How does a small protein grip a surface where greasy side chains and exposed backbone lie among positively charged arginines? That is the problem posed by this site on a FeoA domain protein from Planctomycetota. The binder is an 85-residue minibinder with three helices.

Target sequence: MSLIENMNARDAENPSAQPTARGPDVPLSGVAPGQEVILTSISGGRQLQHRLTEMGLVRGSRFRVIANAHRGPFIVSVKDTRLALGRGVVHKILVREFPE

Starting binder: DEEEEEELSELERNLVKQLAKLIKEFIEENGLEVKSKKSFEKIIEEFFKTFLKNAKKIDPDAVKEEKEAKKFIRRAARKALKELQ

A model of the two together, with the target as the first chain:
């Protein structure tokens, strides 16, 4: 019954292969080093979103926080590339943490 | 020779460690040679310029945090140099 219904479900609601991250959206600025996250939204303007897209940071991007000392550079790893983000930017990025 | 790290928070020590790794990777990826203290200082200047350029590309206001970033990068440079010798 349910398996047949999945074949008829809307493509946008295909749940079995969908994202594994759940929980509240939190600001990237508060995420501890070592955490893997998924980008859920960017509250900046179009220029900021465009620049982040060029670096591989778009809605749905998975990445890991490498360093966050709450001052100085904020370091993430995106597709095995380390990127440094400014403190102003990390307050404008919302993410959802993956369960360990 | 690790006195500075004893006064840093755990998170700040991690930041210094990760920046030192980035400096060593920068040296390796660009085929650079550390022949002298002066050549190393030039390499660190180029690393910092690249770091700031990338940060400004994402956020033009990153210049306001330049001095603090430079302090951490300088500390990480000393760590990286000791590890390369």
């Amino acid at each position: 019954m349910s398996l047949i219904e999945n074949m008829n479900a809307r493509d946008a609601e295909n749940p079995s292969a969908q994202p594994t991250a759940r929980g509240p959206d939190v600001p990237l600025s508060g995420v501890a080093p070592g955490q893997e996250v998924i980008l859920t939204s960017i509250s900046g303007g179009r220029q900021l979103q465009h620049r982040l897209t060029e670096m591989g940071l778009v809605r749905g991007s998975r990445f890991r926080v490498i360093a966050n000392a709450h001052r100085g550079p904020f370091i993430v790893s995106v597709k095995d590339t380390r990127l440094a983000l400014g403190r102003g930017v990390v307050h404008k990025i919302l993410v959802r943490e993956f369960p360990e | 020779d690790e006195e500075e790290e004893e006064e840093l928070s755990e998170l700040e020590r991690n930041l210094v460690k990760q920046l030192a790794k980035l400096i060593k990777e920068f040296i390796e990826e660009n085929g650079l040679e550390v022949k002298s203290k002066k050549s190393f200082e030039k390499i660190i200047e180029e690393f910092f310029k690249t770091f700031l350029k990338n940060a400004k590309k994402i956020d033009p206001d990153a210049v306001k945090e330049e001095k603090e970033a430079k302090k951490f990068i300088r500390r990480a440079a000393r760590k990286a140099l000791k590890e390369l010798q």

Nothing here is measured in a lab: every structure and every outcome is computed. Each step makes one or two replacements in the binder and is compared with the baseline, the best design up to that point.

Do L19I and F72I together compromise predicted binding? Yes, severely. In the baseline, Leu19 on helix 1 rests against the target's Ile75, while Phe72 on helix 3 covers the target's Arg71, Gly72 and Pro73. The variant cannot be placed reliably. Isoleucine, branched close to the backbone, may be a poor stand-in for either residue.

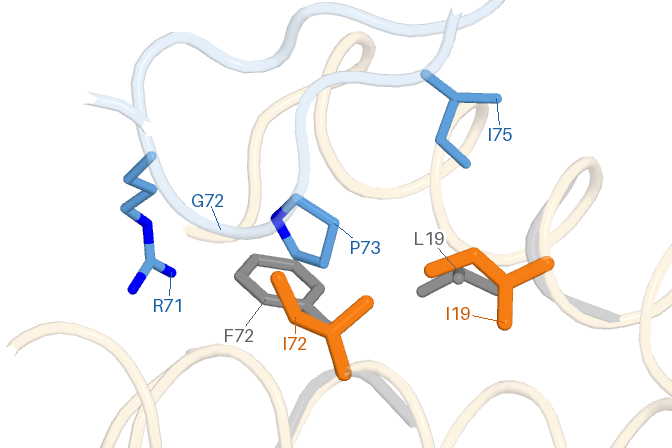
F72I and L19I, laid onto the earlier pose near target Arg71, Gly72, Pro73 and Ile75, with old side chains gray, new ones orange and target residues blue. These views use one predicted model apiece and draw its polar contacts as dashes; a bond that most other predictions lack is treated as absent in the text.

In which direction does K35E push predicted binding? Nowhere; it stays about level, and the baseline stands. This binder loop position makes no lasting contact as lysine or glutamate, which probably explains why reversing its charge matters so little.

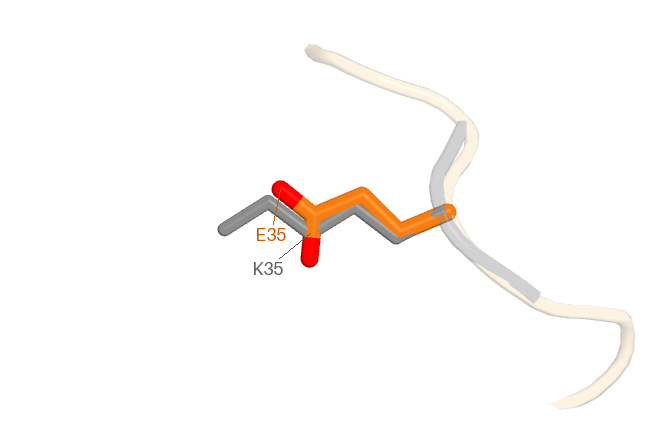
K35E, with the old binder laid onto the new pose and no target residue close enough to draw.

Should L19Y and I58T go into an affinity-maturation round? No; they seem to undermine predicted binding badly, leaving no trustworthy pose. Ile58 on helix 2 normally nestles against the target's Leu52, Met55 and Val89. Threonine offers that oily patch less carbon and a hydroxyl, while tyrosine at 19 may crowd the target's Ile75. Either could be responsible.

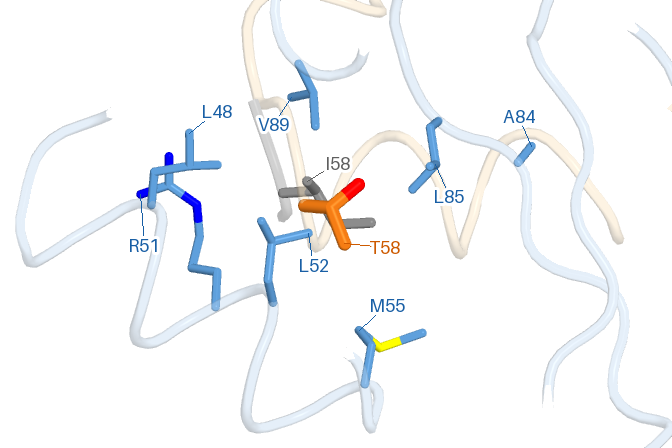
I58T, with target Leu52, Met55, Val89 and neighbors.

True or false: the model would favor L22F with F51D for binding. False; it strongly disfavors them and settles on no clear pose. The binder's Leu22 lies against target Ile75 and Arg82, and its Phe51 against target Pro73 and Ala84. Burying aspartate there would be costly, though the bulkier ring at 22 may also contribute.

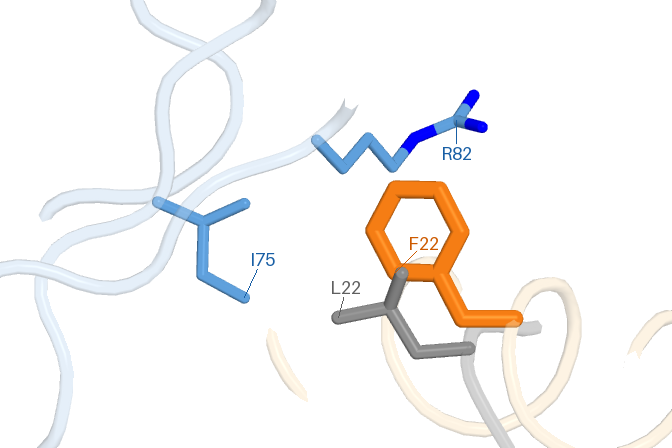
L22F, laid onto the earlier pose beside target Ile75 and Arg82.

After L15E and I58R, how well is this binder expected to bind? Probably far less well, and its placement becomes uncertain. The binder's Leu15 ordinarily fits among target Ala67, Ala69, Gly72, Pro73 and Ile75. Both replacements put a charge where a hydrocarbon meets nonpolar surface, which likely makes shedding water expensive.

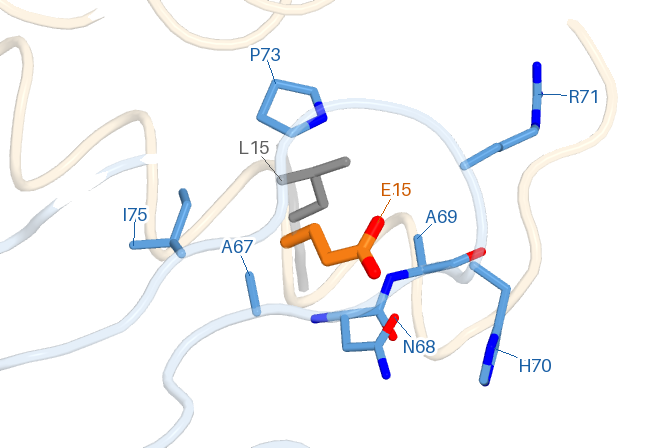
L15E, laid onto the earlier pose near target Ala67, Ala69, Pro73 and Ile75.

Do L22M and E65Y weaken predicted binding? No, they roughly match the baseline and are not kept. Methionine retains leucine's partners, target Ile75 and Arg82. Tyrosine on helix 3 gives up glutamate's hydrogen bond to the backbone of target Arg87, but lies against that residue and Gly88. New contacts elsewhere, including a salt bridge from binder Glu6 to target Arg71, may compensate.

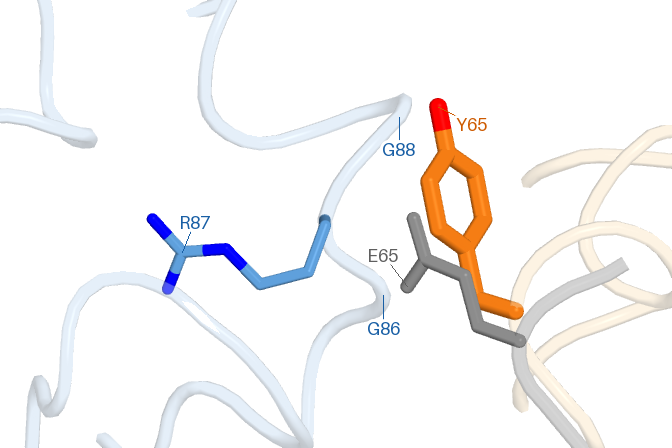
E65Y, with target Gly86, Arg87 and Gly88.

Which way do L11E and Q18E move predicted binding? Neither way to any real degree, so the baseline holds. On helix 1, Glu11 still touches target Ala69 but loses Pro33. Glu18 preserves glutamine's contacts with target Ile66 and Ala67 and adds a salt bridge to Arg82. Gain and loss may cancel.

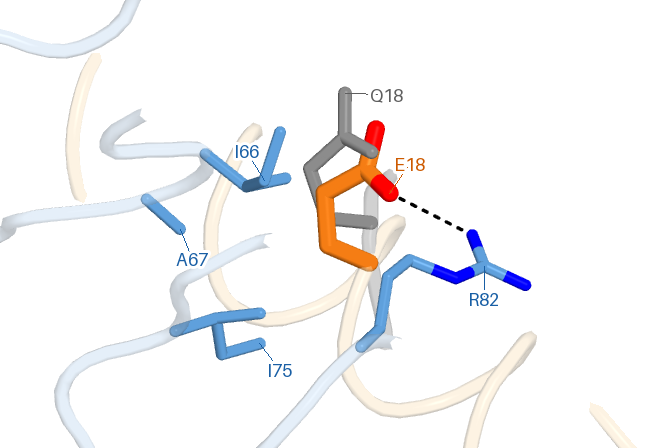
Q18E, with target Ile66, Ala67, Ile75 and Arg82.

Is L15A worth taking into affinity maturation? No; it appears to reduce predicted binding. Alanine only grazes target Ala67, Ala69 and Ile75 and no longer reaches Gly72 or Pro73. Small contact gains elsewhere do not rescue it, suggesting that this position needs enough nonpolar bulk to fill the space.

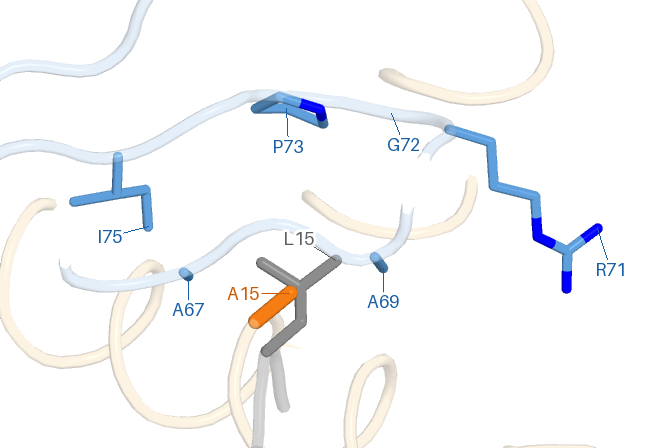
L15A, with target Ala67, Ala69, Pro73, Ile75 and neighbors.

True or false: L22M with N54Q would improve predicted binding. True, and the pair enters the baseline. Met22 again keeps leucine's contacts. On helix 2, Asn54 has no steady partner, whereas the longer glutamine hydrogen-bonds to the backbone of target Ala84; binder Ile58 also gains target Leu85. The new bond is a plausible cause, although N54Q is never tested alone.

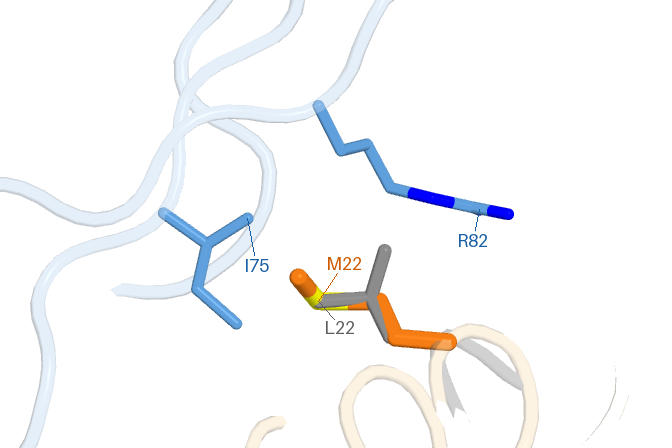
L22M, with target Ile75 and Arg82.

With D59F and E68Y, how well should the binder hold on? Probably much less well, with no dependable pose. In the baseline, the binder's loop residue Asp59 touches target Val89, and Glu68 on helix 3 forms a salt bridge with target Arg71. Tyrosine cannot supply that charge, but the pairing leaves each ring's share of the damage unknown.

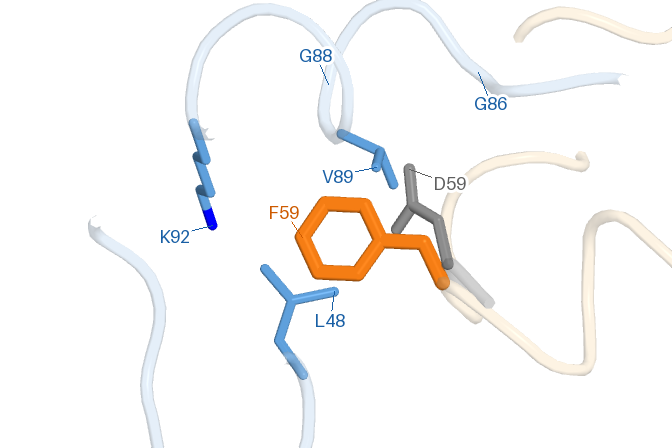
D59F, with target Leu48, Gly86, Gly88, Val89 and Lys92.

Does N14R compromise predicted binding? Yes, it does. Arginine on helix 1 keeps asparagine's hydrogen bond to the backbone of target Ile66 and adds contact with Pro33. However, binder Leu15, Ile58 and Asp59 lose target Gly72, Leu85 and Val89, respectively. The long, charged side chain may shift how the whole binder sits.

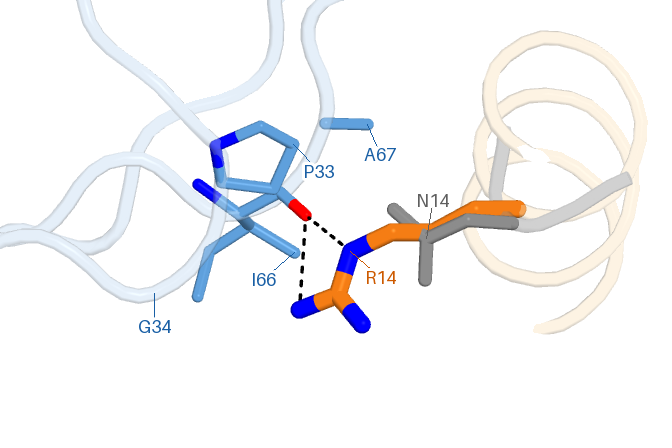
N14R, with target Pro33, Gly34, Ile66 and Ala67.

In which direction does E68W push predicted binding? Sharply downward. Tryptophan still leans on target Arg71, but the salt bridge is gone, and binder Leu15 and Gln18 lose some target contacts. This lone replacement shows that the position matters, probably through lost charge, added bulk or both.

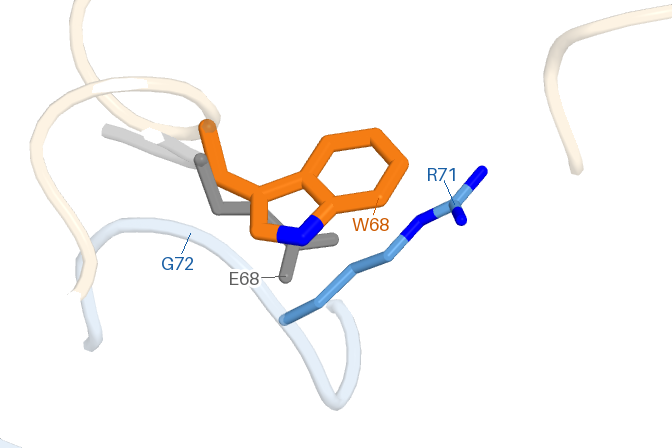
E68W, with target Arg71 and Gly72.

Should Q18R and K21L advance to affinity maturation? No; together they lower predicted binding. Arg18 retains target Ile66 but loses Ala67, while Leu21, also on helix 1, gives up lysine's faint touch on target Arg82. Repulsion between the new arginine and target Arg82 is possible, but unproven.

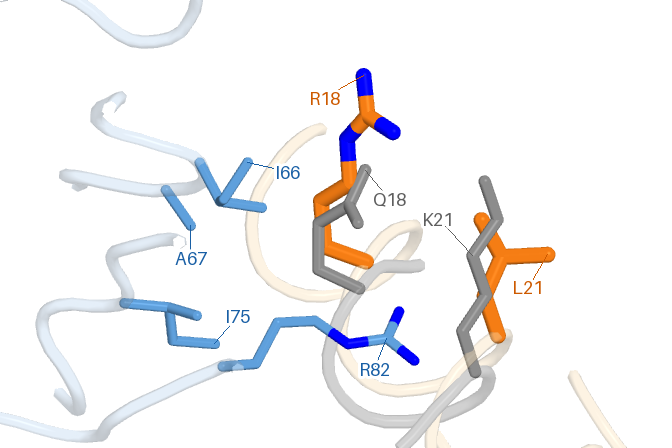
Q18R and K21L, with target Ile66, Ala67, Ile75 and Arg82.

True or false: L11F with F51Y would strengthen predicted binding. False; they would weaken it. Phe11 keeps target Pro33 and Ala69, and Tyr51 keeps target Pro73 and Ala84, so local contacts do not explain the drop. Binder Ile58 and Asp59 lose target Leu85 and Val89, hinting that the larger side chains disturb the fit farther away.

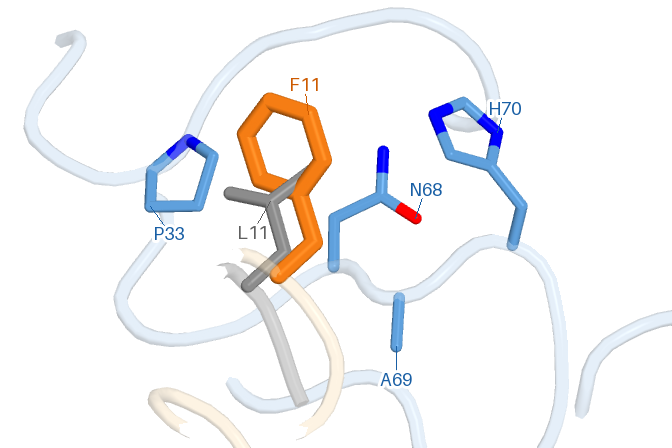
L11F, with target Pro33, Asn68, Ala69 and His70.

After M22H and E68A, what binding can be expected? Probably far poorer binding, and the model finds no convincing arrangement. Histidine brings a polar ring to where methionine meets target Ile75 and Arg82, and alanine cannot form the salt bridge to target Arg71. Either loss could matter.

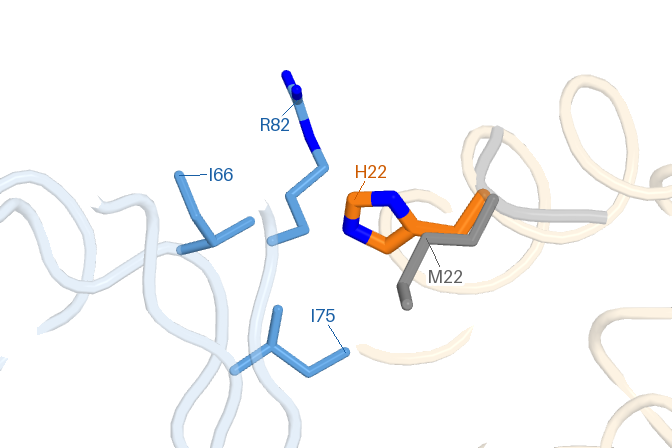
M22H, with target Ile66, Ile75 and Arg82.

Does K56A hurt predicted binding? No, it is an improvement and joins the baseline. Neither residue at this helix 2 position steadily touches the target, so the effect is presumably indirect. Next door, binder Gln54 gains target Leu83 and binder Ala55 gains target Ala84, though binder Gln18 loses target Ala67. Alanine favors helices and may help this stretch settle.

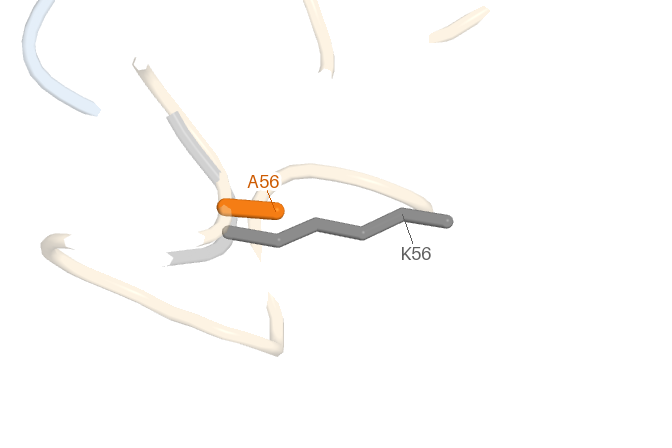
K56A, with no target residue close enough to draw.

Where do A55Y and E68Q take predicted binding? Downward. Tyrosine on helix 2 extends alanine's contact with target Ala84 to Pro73, Leu85 and Gly86, but binder Ile58 loses target Leu52. Gln68 keeps the hydrogen bond that glutamate now makes to the backbone of target Gly72, yet forfeits the Arg71 salt bridge. The wider contact apparently cannot offset the lost charge or possible crowding.

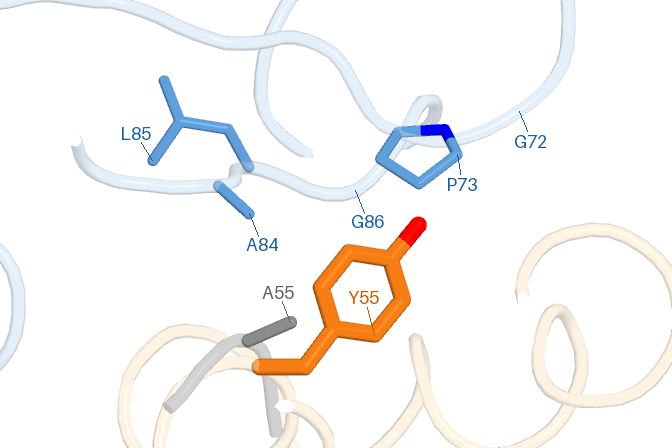
A55Y, with target Gly72, Pro73, Ala84, Leu85 and Gly86.

Do I58Y and R75K belong in an affinity-maturation round? No; they seem to erode predicted binding. Tyr58 leaves target Leu52, Met55 and Leu85 for Gln47, Leu48 and Arg51, and binder Gln54 loses target Leu83 and Ala84. Binder position 75, on helix 3, makes no stable contact either way, so a ring too large for isoleucine's niche is the likelier cause.

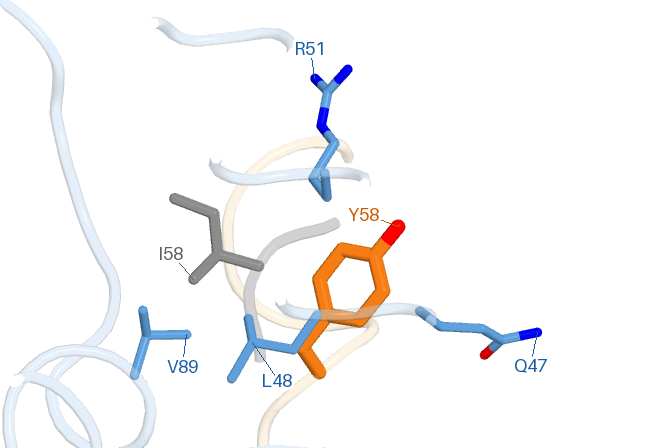
I58Y, with the old binder laid onto the new pose near target Gln47, Leu48, Arg51 and Val89.

True or false: N14H with A55M would favor predicted binding. True, and both are carried forward. His14 preserves the hydrogen bond to the backbone of target Ile66 while packing against Pro33 and Ala67. The binder's flexible Met55 reaches target Pro73 as well as Ala84, and its Phe51 gains target Ile75. These gains apparently outweigh binder Leu15 losing target Gly72, Pro73 and Ile75, though neither replacement can be credited alone.

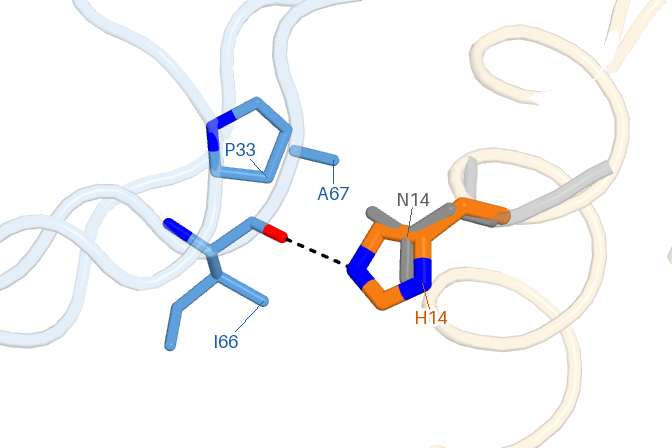
N14H, with target Pro33, Ile66 and Ala67.

This design is the best overall. It carries N14H, L22M, N54Q, A55M and K56A, has a confidently modelled interface, and is predicted to bind far better than the starting binder.

Final binder: DEEEEEELSELERHLVKQLAKMIKEFIEENGLEVKSKKSFEKIIEEFFKTFLKQMAKIDPDAVKEEKEAKKFIRRAARKALKELQ

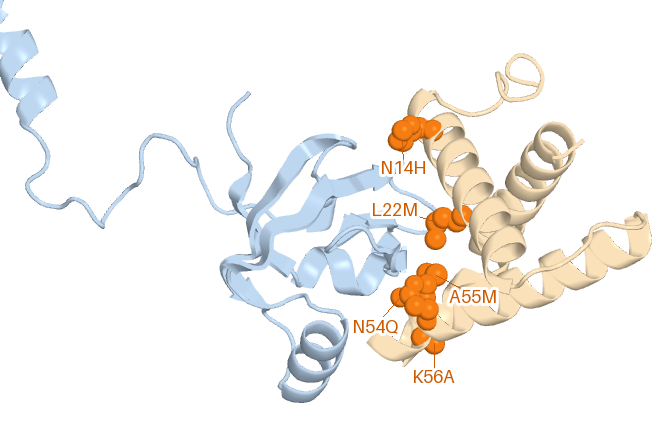
The final complex, with the target pale blue, the binder pale orange and side chains that differ from the start as orange spheres.

What does this target want? The predictions favor well-fitted nonpolar side chains along its strands and adjoining loops: binder Leu15 at target Ala67 and Ala69, methionine or leucine at binder position 22 against target Ile75, and binder Phe51 and Met55 over target Pro73 and Ala84. Binder Ile58 suits the patch of target Leu52, Met55 and Leu85, and binder Phe72 covers target Arg71 and Gly72.

Among polar contacts, they favor binder Glu68 paired with target Arg71, and binder His14 and Gln54 hydrogen-bonding to the backbone of target Ile66 and Ala84. At binder position 56, away from the interface, they prefer alanine to lysine.

They argue against shrinking binder Leu15, placing arginine at 14 or replacing Glu68 with a bulky neutral residue. Paired replacements also caution, less directly, against charges at binder positions 15, 51 and 58 and against larger rings where the existing side chain already fits.